The target is a MoaD/ThiS family protein from Candidatus Bathyarchaeota.

Target sequence: MKMTISVKLVGAFRHFSGTEELELDSKVPTSVDALINELVKKVPEIEQSLIDRQLENPRPNALILVNGIEIGVLDGMETKIKDGDEIVLVPVVHGG

Starting nanobody, numbered sequentially along the chain: EVQLVESGGGLVQPGGSLRLSCAASGFTFSLKEMGWFRQAPGQEREFVALIITGNGNTDYSDSAKGRFTISRDNAKNTVYLQMNSLKPEDTGVYFCAARNRISTSDRAEKFDYWGQGTQVTVSS

Predicted starting complex, target first:
């Protein structure tokens, strides 16, 4: 049982990863949290921009959209992801 | 319109080493990943190693870890596979493969471009 999940990288994530999109291939249903871990394994360069490692319970430093819907409106990092879903990562930028 | 040409295969004794090369030509700017598969007679193509062209990150099969090293020369659009501590089980045709996307999949059907293969034979 295989799932293909499309991830789009915007802004700094695109810059540091060197790509605007990538494909995740998973054998089981997964969550946004699990997806983030897989992304960091494949493209370690985005970790600093994506996860605040200074916190014991790191949370993404990004706006995360699942099929166009921000995960804060869903189940947050525990939001379930299914075959064919499109994920978009947008960097969080502090206003100047 | 991407062409991949392997070289460097041959006959080697167990414990020996070989270095394979894969030269890419054509529209190589679009290539995101390059790597190696191998195939023994009567078997499916087996993932060996890959490298992401943009950042140089690598991935290896369990059988390759610790013995094989994949690397890339950006100026020549060439990928290398240094194979050390070779075993008879490493015998097969080694294929260079490439794709225009980054993916976590190591399945052969997820690669778009293939070379013709170079034979590696490990035998006394």
């Amino acid at each position: 049982m295989k799932m293909t999940i499309s991830v789009k990288l915007v802004g700094a994530f695109r810059h540091f990863s060197g790509t605007e999109e990538l494909e995740l291939d998973s054998k089981v249903p997964t969550s946004v949290d699990a997806l983030i871990n897989e992304l960091v394994k494949k493209v370690p360069e985005i970790e600093q921009s994506l996860i605040d490692r200074q916190l014991e319970n790191p949370r993404p430093n990004a706006l995360i959209l699942v099929n166009g819907i921000e995960i804060g409106v869903l189940d947050g990092m525990e939001t379930k992801i299914k075959d064919g879903d499109e994920i978009v990562l947008v960097p969080v930028v502090h206003g100047g | 319109e991407v062409q991949l040409v392997e070289s460097g295969g041959g006959l080697v004794q167990p414990g020996g080493s070989l270095r394979l090369s894969c030269a890419a030509s054509g529209f190589t700017f679009s290539l995101k990943e390059m790597g190696w598969f191998r195939q023994a007679p009567g078997q499916e193509r087996e993932f060996v190693a890959l490298i992401i062209t943009g950042n140089g990150n690598t991935d290896y099969s369990d059988s390759a870890k610790g013995r094989f090293t994949i690397s890339r020369d950006n100026a020549k659009n060439t990928v290398y596979l240094q194979m050390n501590s070779l075993k008879p089980e490493d015998t097969g045709v080694y294929f260079c493969a490439a794709r225009n996307r980054i993916s976590t999949s190591d399945r052969a059907e997820k690669f778009d471009y293939w070379g013709q293969g170079t034979q590696v034979t490990v035998s006394s």

All structures and effects described here come from computational prediction, not measurement.

## Candidate 1: positions 102, 104 and 107

The binder's CDR3 takes glutamine in place of Ile102, asparagine in place of Thr104 and tyrosine in place of Arg107. Ile102 rests against target Thr19, Leu22 and Lys42, both Ile102 and Thr104 pair their backbones with target Glu23, and Arg107 forms a salt bridge with target Asp25.

Predicted binding is weaker, so the starting nanobody remains the working design. The candidate cannot be placed reliably on the target. Losing a hydrophobic contact or a salt bridge could each be responsible.

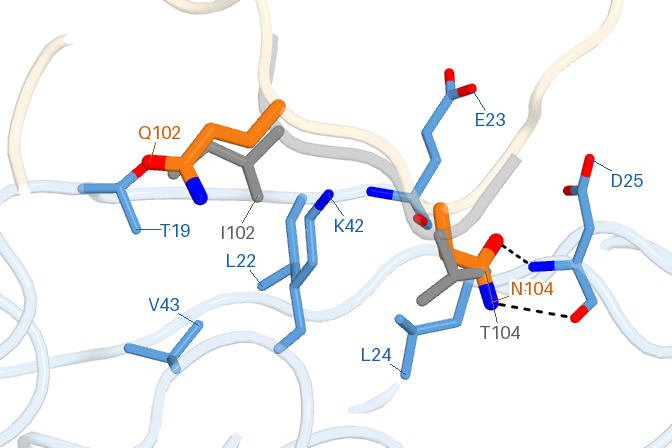
Asparagine in place of Thr104 and glutamine in place of Ile102, with old side chains gray, new ones orange and target residues, including Leu22, Glu23 and Lys42, blue. Here and below, any dashes link polar atoms that lie close in one sampled model; the discussion ignores those that don't recur across predictions.

## Candidate 2: position 57

CDR2 carries glutamate in place of Asn57, which hydrogen-bonds to target Glu45.

The substitution is predicted to diminish binding and is dropped. Its contacts are uncertain, but repulsion between the new carboxylate and Glu45 is a plausible cause.

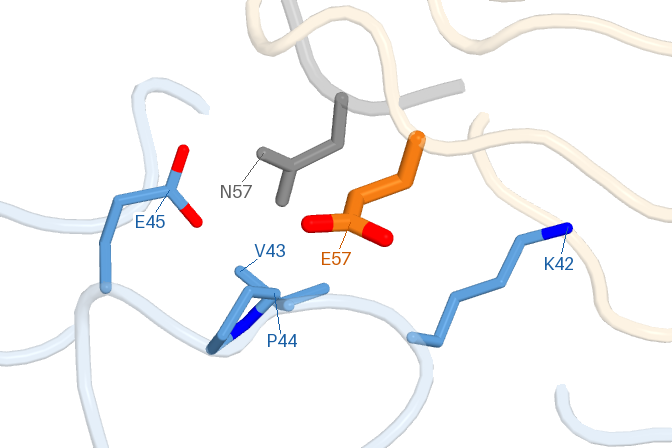
Glutamate in place of Asn57, with target Pro44 and Glu45.

## Candidate 3: positions 32, 55 and 103

This candidate has leucine in place of Lys32, phenylalanine in place of Asn55 and glutamate in place of Ser103. Lys32 grazes target Gly18, and Asn55 brushes target Ser17, Val43 and Glu45. Ser103 hydrogen-bonds to target Glu23 and, through its backbone, to target Lys42.

Binding is predicted to weaken, and none of the three is kept. No dependable complex emerges. Glutamate beside the acidic Glu23 may be unfavorable, though its effect is not isolated.

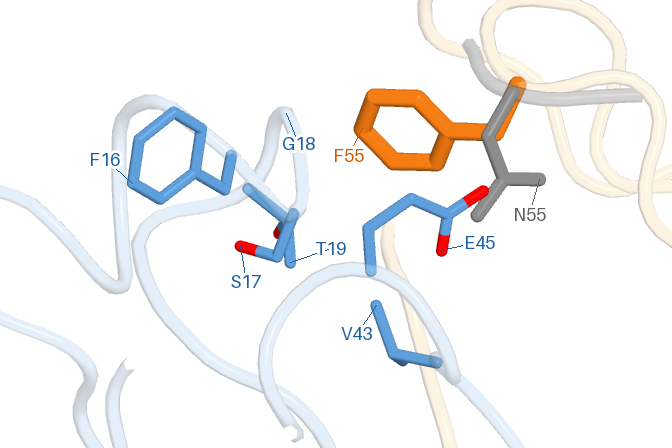
An overlay of phenylalanine in place of Asn55, with target Ser17, Val43 and Glu45.

## Candidate 4: position 50

The binder has glutamine in place of Leu50, a CDR2 residue in marginal contact with target Lys42.

Predicted binding is essentially unchanged, and the working design keeps leucine. Glutamine makes equally little contact with Lys42, which probably explains why either side chain serves.

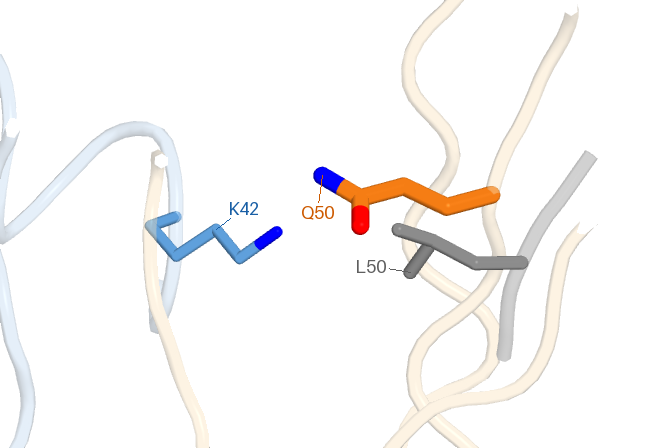
Glutamine in place of Leu50, with target Lys42.

## Candidate 5: positions 54, 101 and 103

The substitutions are arginine in place of Gly54, isoleucine in place of Arg101 and arginine in place of Ser103. Gly54 has no consistent target contact, Arg101 only skims target Glu23, and Ser103 hydrogen-bonds to target Glu23 and Lys42.

Together they are predicted to boost binding, and all three enter the working design. Arg54 lies against target Gly18, and Ile101 against target Glu21, Leu22 and Glu23. Arg103 keeps the backbone bond to Lys42 and forms salt bridges with target Glu23 and Asp25. A long, positive side chain likely suits this acidic strand, but the added packing at the other positions may matter as much.

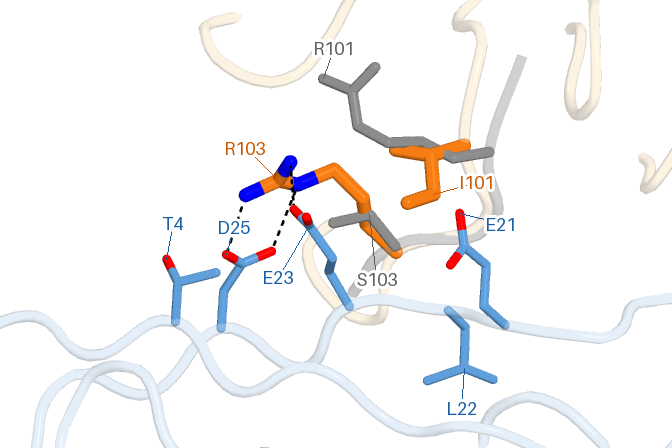
Arginine in place of Ser103 and isoleucine in place of Arg101, with target Glu21, Leu22, Glu23 and Asp25.

## Candidate 6: positions 103 and 104

CDR3 receives lysine in place of Arg103 and tyrosine in place of Thr104. Arg103 bridges target Glu23 and Asp25, while Thr104 sits against target Leu24 and hydrogen-bonds to the backbone on either side of it.

Predicted binding is much weaker, and the pair is discarded. The binder's position is unresolved. Lysine retains the charge but may not span both carboxylates as arginine does, and tyrosine may be too bulky so close to the strand.

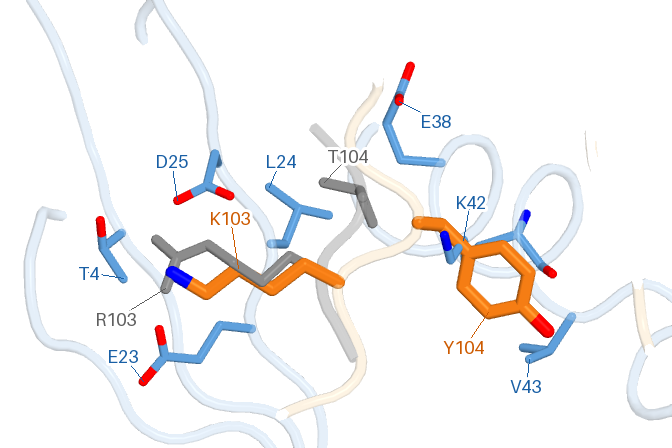
An overlay of tyrosine in place of Thr104 and lysine in place of Arg103, with target Glu23, Leu24 and Asp25.

## Candidate 7: positions 104 and 110

Here the binder has histidine in place of Thr104 and tyrosine in place of Lys110. Thr104 holds the target strand around Leu24, whereas Lys110 scarcely reaches target Asp25.

These substitutions are predicted to diminish binding sharply, leaving the working design as it is. There are no reliable new contacts to inspect. A ring may fit poorly at position 104, although Tyr110 cannot be ruled out.

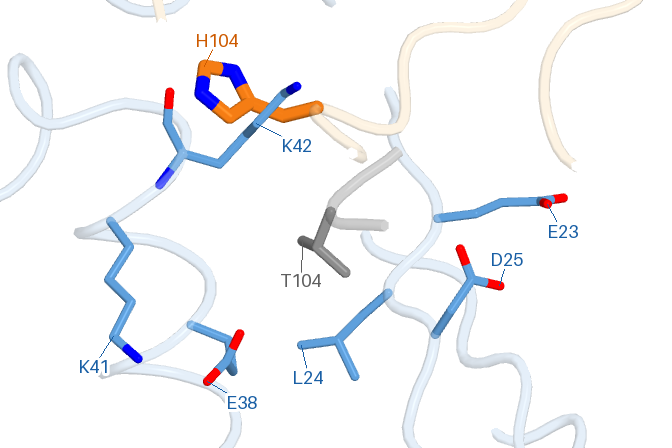
An overlay of histidine in place of Thr104, with target Leu24, Asp25 and Glu38.

## Candidate 8: positions 99 and 103

This candidate combines glutamine in place of Arg99 with lysine in place of Arg103. Arg99 sits near the like charge of target Lys42, and Arg103 pairs with target Glu23 and Asp25.

A large loss of binding is predicted, so both arginines stay. Removing a repulsion might seem helpful, yet the candidate finds no well-defined position. Lys103 is shared with candidate 6, which suggests, without proving, that arginine's shape matters there as well as its charge.

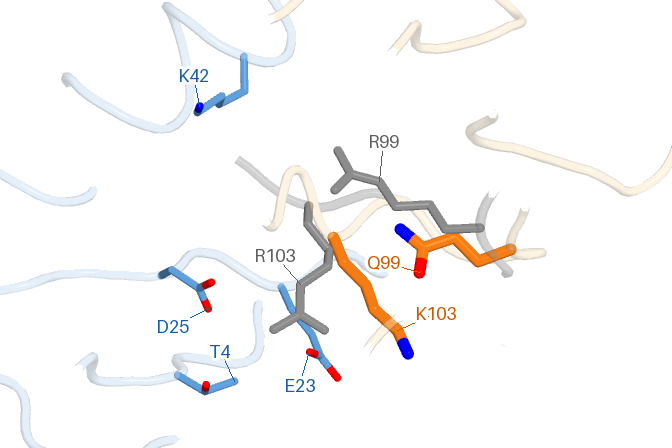
Lysine in place of Arg103 and glutamine in place of Arg99, with target Glu23, Asp25 and Lys42.

## Candidate 9: positions 57 and 109

The binder takes valine in place of Asn57 and tryptophan in place of Glu109. Asn57 hydrogen-bonds to target Glu45, and Glu109 forms a salt bridge with target Lys2.

Predicted binding is far weaker, and the candidate is set aside. Its arrangement on the target is uncertain. Each substitution removes a polar partner for a charged target residue, so this result alone cannot assign the loss.

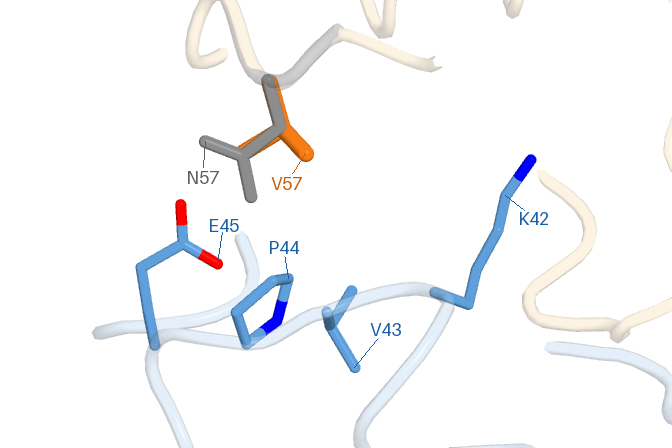
An overlay of valine in place of Asn57, with target Pro44 and Glu45.

## Candidate 10: positions 54 and 102

The substitutions are tyrosine in place of Arg54, which touches target Gly18, and asparagine in place of Ile102, which nestles among target Thr19, Leu22 and Lys42.

The pair is predicted to diminish binding greatly and is not retained. No trustworthy geometry results. As in candidate 1, a polar amide at position 102 probably serves poorly against Leu22 and the hydrocarbon stem of Lys42, though Tyr54 may contribute.

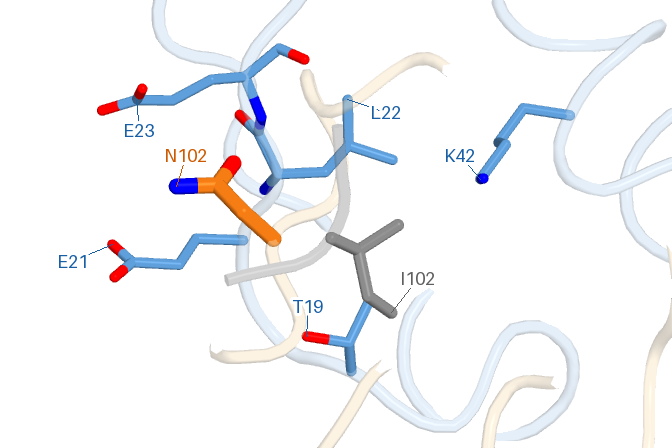
An overlay of asparagine in place of Ile102, with target Thr19, Leu22 and Lys42.

## Candidate 11: position 57

Valine in place of Asn57 now appears alone, removing the binder side chain's hydrogen bond to target Glu45.

Predicted binding is stronger, and Val57 joins the working design. It rests on target Pro44, while binder Asn55 gains a hydrogen bond to the backbone of target Lys42. A small hydrophobic group likely suits the proline ring better than asparagine or glutamate does. Candidate 9 differs only by tryptophan in place of Glu109, so its loss traces to that substitution, perhaps through the missing salt bridge to target Lys2.

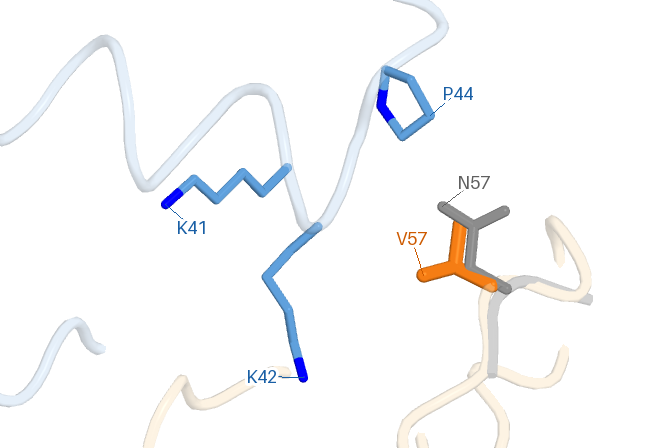
An overlay of valine in place of Asn57, with target Lys41, Lys42 and Pro44.

## Candidate 12: positions 55 and 102

This candidate has phenylalanine in place of Asn55 and valine in place of Ile102. Asn55 now hydrogen-bonds to target Glu45 and the backbone of target Lys42. Ile102 contacts target Leu22 and Lys42 and pairs with the Glu23 backbone.

Binding is predicted to be much weaker, and neither substitution carries forward. The modelled complex is too uncertain to read. Phenylalanine cannot make asparagine's side-chain hydrogen bonds, and the shorter valine may leave a gap, so either could explain the loss.

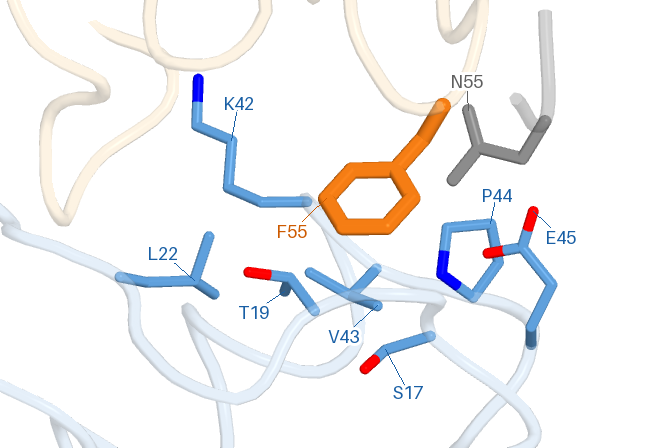
Phenylalanine in place of Asn55, with target Lys42, Val43 and Glu45.

## Candidate 13: positions 33 and 57

The binder carries tyrosine in place of Glu33 and leucine in place of Val57. Glu33, in CDR1, forms a salt bridge with target Lys42, and Val57 touches target Pro44.

Predicted binding falls steeply, so the working design stands. The candidate has no reliable placement. Losing the countercharge to Lys42 is a likely cost, and leucine may also be too large beside Pro44.

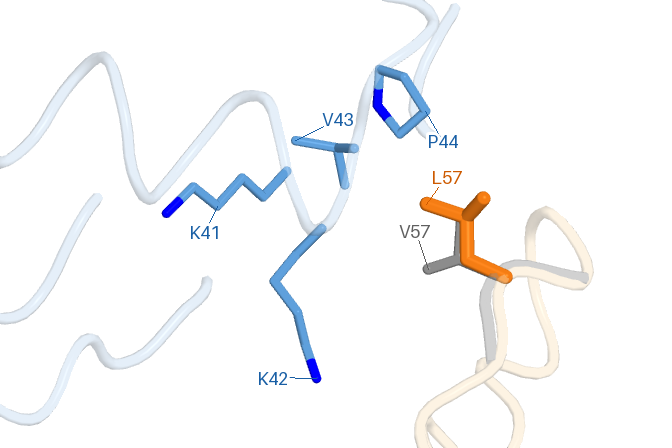
An overlay of leucine in place of Val57, with target Lys42 and Pro44.

## Candidate 14: positions 104 and 106

CDR3 has asparagine in place of Thr104 and tyrosine in place of Asp106. Thr104 contacts target Leu24 and the backbones of target Glu23 and Asp25, while Asp106 has no lasting target partner.

The pair is predicted to boost binding and becomes part of the working design. Asn104 keeps the Leu24 and Asp25 contacts, and Tyr106 hydrogen-bonds to target Lys42. Backbone bonds are lost between position 104 and Glu23 and between binder Ser105 and Asp25. The tyrosine contact may outweigh these losses, but neither substitution is tested alone. Asparagine's acceptance here hints that the trouble in candidate 1 lies at position 102 or 107.

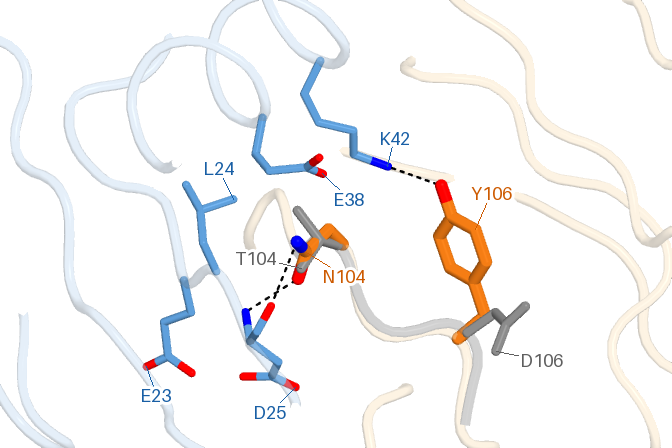
Asparagine in place of Thr104 and tyrosine in place of Asp106, with target Leu24, Asp25, Glu38 and Lys42.

## Candidate 15: positions 52, 102 and 104

The binder receives glutamine in place of Ile52, asparagine in place of Ile102 and lysine in place of Asn104. Both isoleucines lean on target Lys42, Ile102 also meets target Thr19 and Leu22, and Asn104 engages target Leu24 and Asp25.

Far weaker binding is predicted, and all three are dropped. The new contacts cannot be established. Removing hydrophobic support around Lys42 is a plausible cause, and a long lysine may fit badly at position 104.

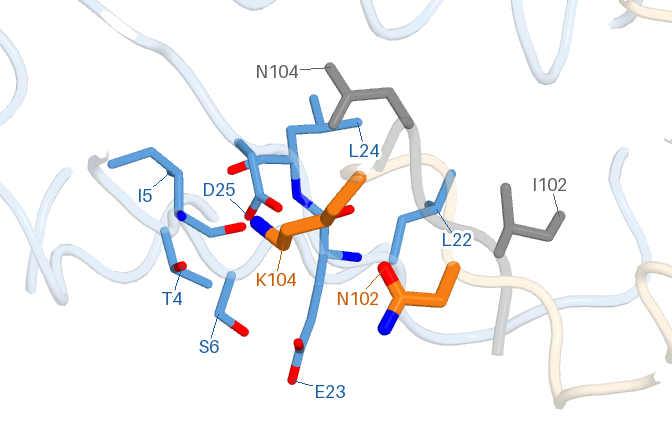
An overlay of asparagine in place of Ile102 and lysine in place of Asn104, with target Leu22, Glu23, Leu24 and Asp25.

## Candidate 16: positions 52 and 100

The substitutions are valine in place of Ile52, which lies against target Lys42, and lysine in place of Asn100, which has no persistent target contact.

Predicted binding is stronger, and both are kept. Val52 only grazes Lys42, and Lys100 also lacks a steady partner. Elsewhere, binder Lys32 settles against target Thr19, while binder Ile101 loses its packing against target Glu23. These contacts do not clearly explain the gain.

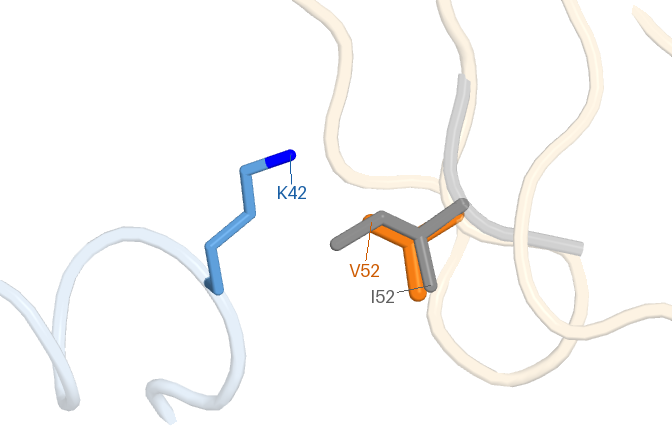
Valine in place of Ile52, with target Lys42.

## The resulting design

Candidate 16 is the best design overall, with far stronger predicted binding than the starting nanobody and a confidently modelled interface. It carries Val52, Arg54, Val57, Lys100, Ile101, Arg103, Asn104 and Tyr106.

Final sequence: EVQLVESGGGLVQPGGSLRLSCAASGFTFSLKEMGWFRQAPGQEREFVALIVTRNGVTDYSDSAKGRFTISRDNAKNTVYLQMNSLKPEDTGVYFCAARKIIRNSYRAEKFDYWGQGTQVTVSS

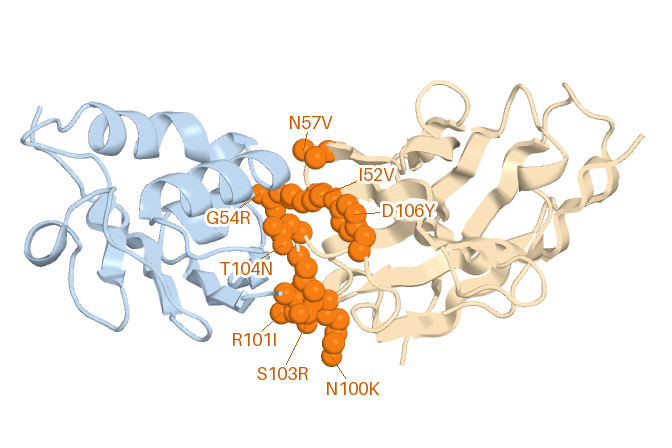
The final complex, with the target pale blue, the binder pale orange and side chains that differ from the start as orange spheres.

## What this target wants from a binder

The predictions favor a CDR3 lying along the target strand from Glu21 to Asp25. In the best design, hydrophobic Ile101 and Ile102 cover target Leu22, Ile102 pairs its backbone with target Glu23, and Arg103 complements that residue's charge. Position 104 appears to suit a compact polar side chain, threonine or asparagine, and the final Asn104 also hydrogen-bonds to target Glu38.

Target Lys42 is the other focus, met by an acid at binder position 33, packing from Ile102 and hydrogen bonds from Tyr106 and the Arg103 backbone. Nearby, the favored CDR2 has a hydrogen-bonding Asn55 at target Glu45, a small hydrophobic Val57 on target Pro44, and Arg54 reaching target His15, Ser17 and Gly18.

The predictions argue most directly against glutamate at binder position 57 and tryptophan at 109. Evidence from combined substitutions also discourages polar or shorter residues at 102, lysine or glutamate at 103, rings or lysine at 104, phenylalanine at 55 and loss of the acid at 33.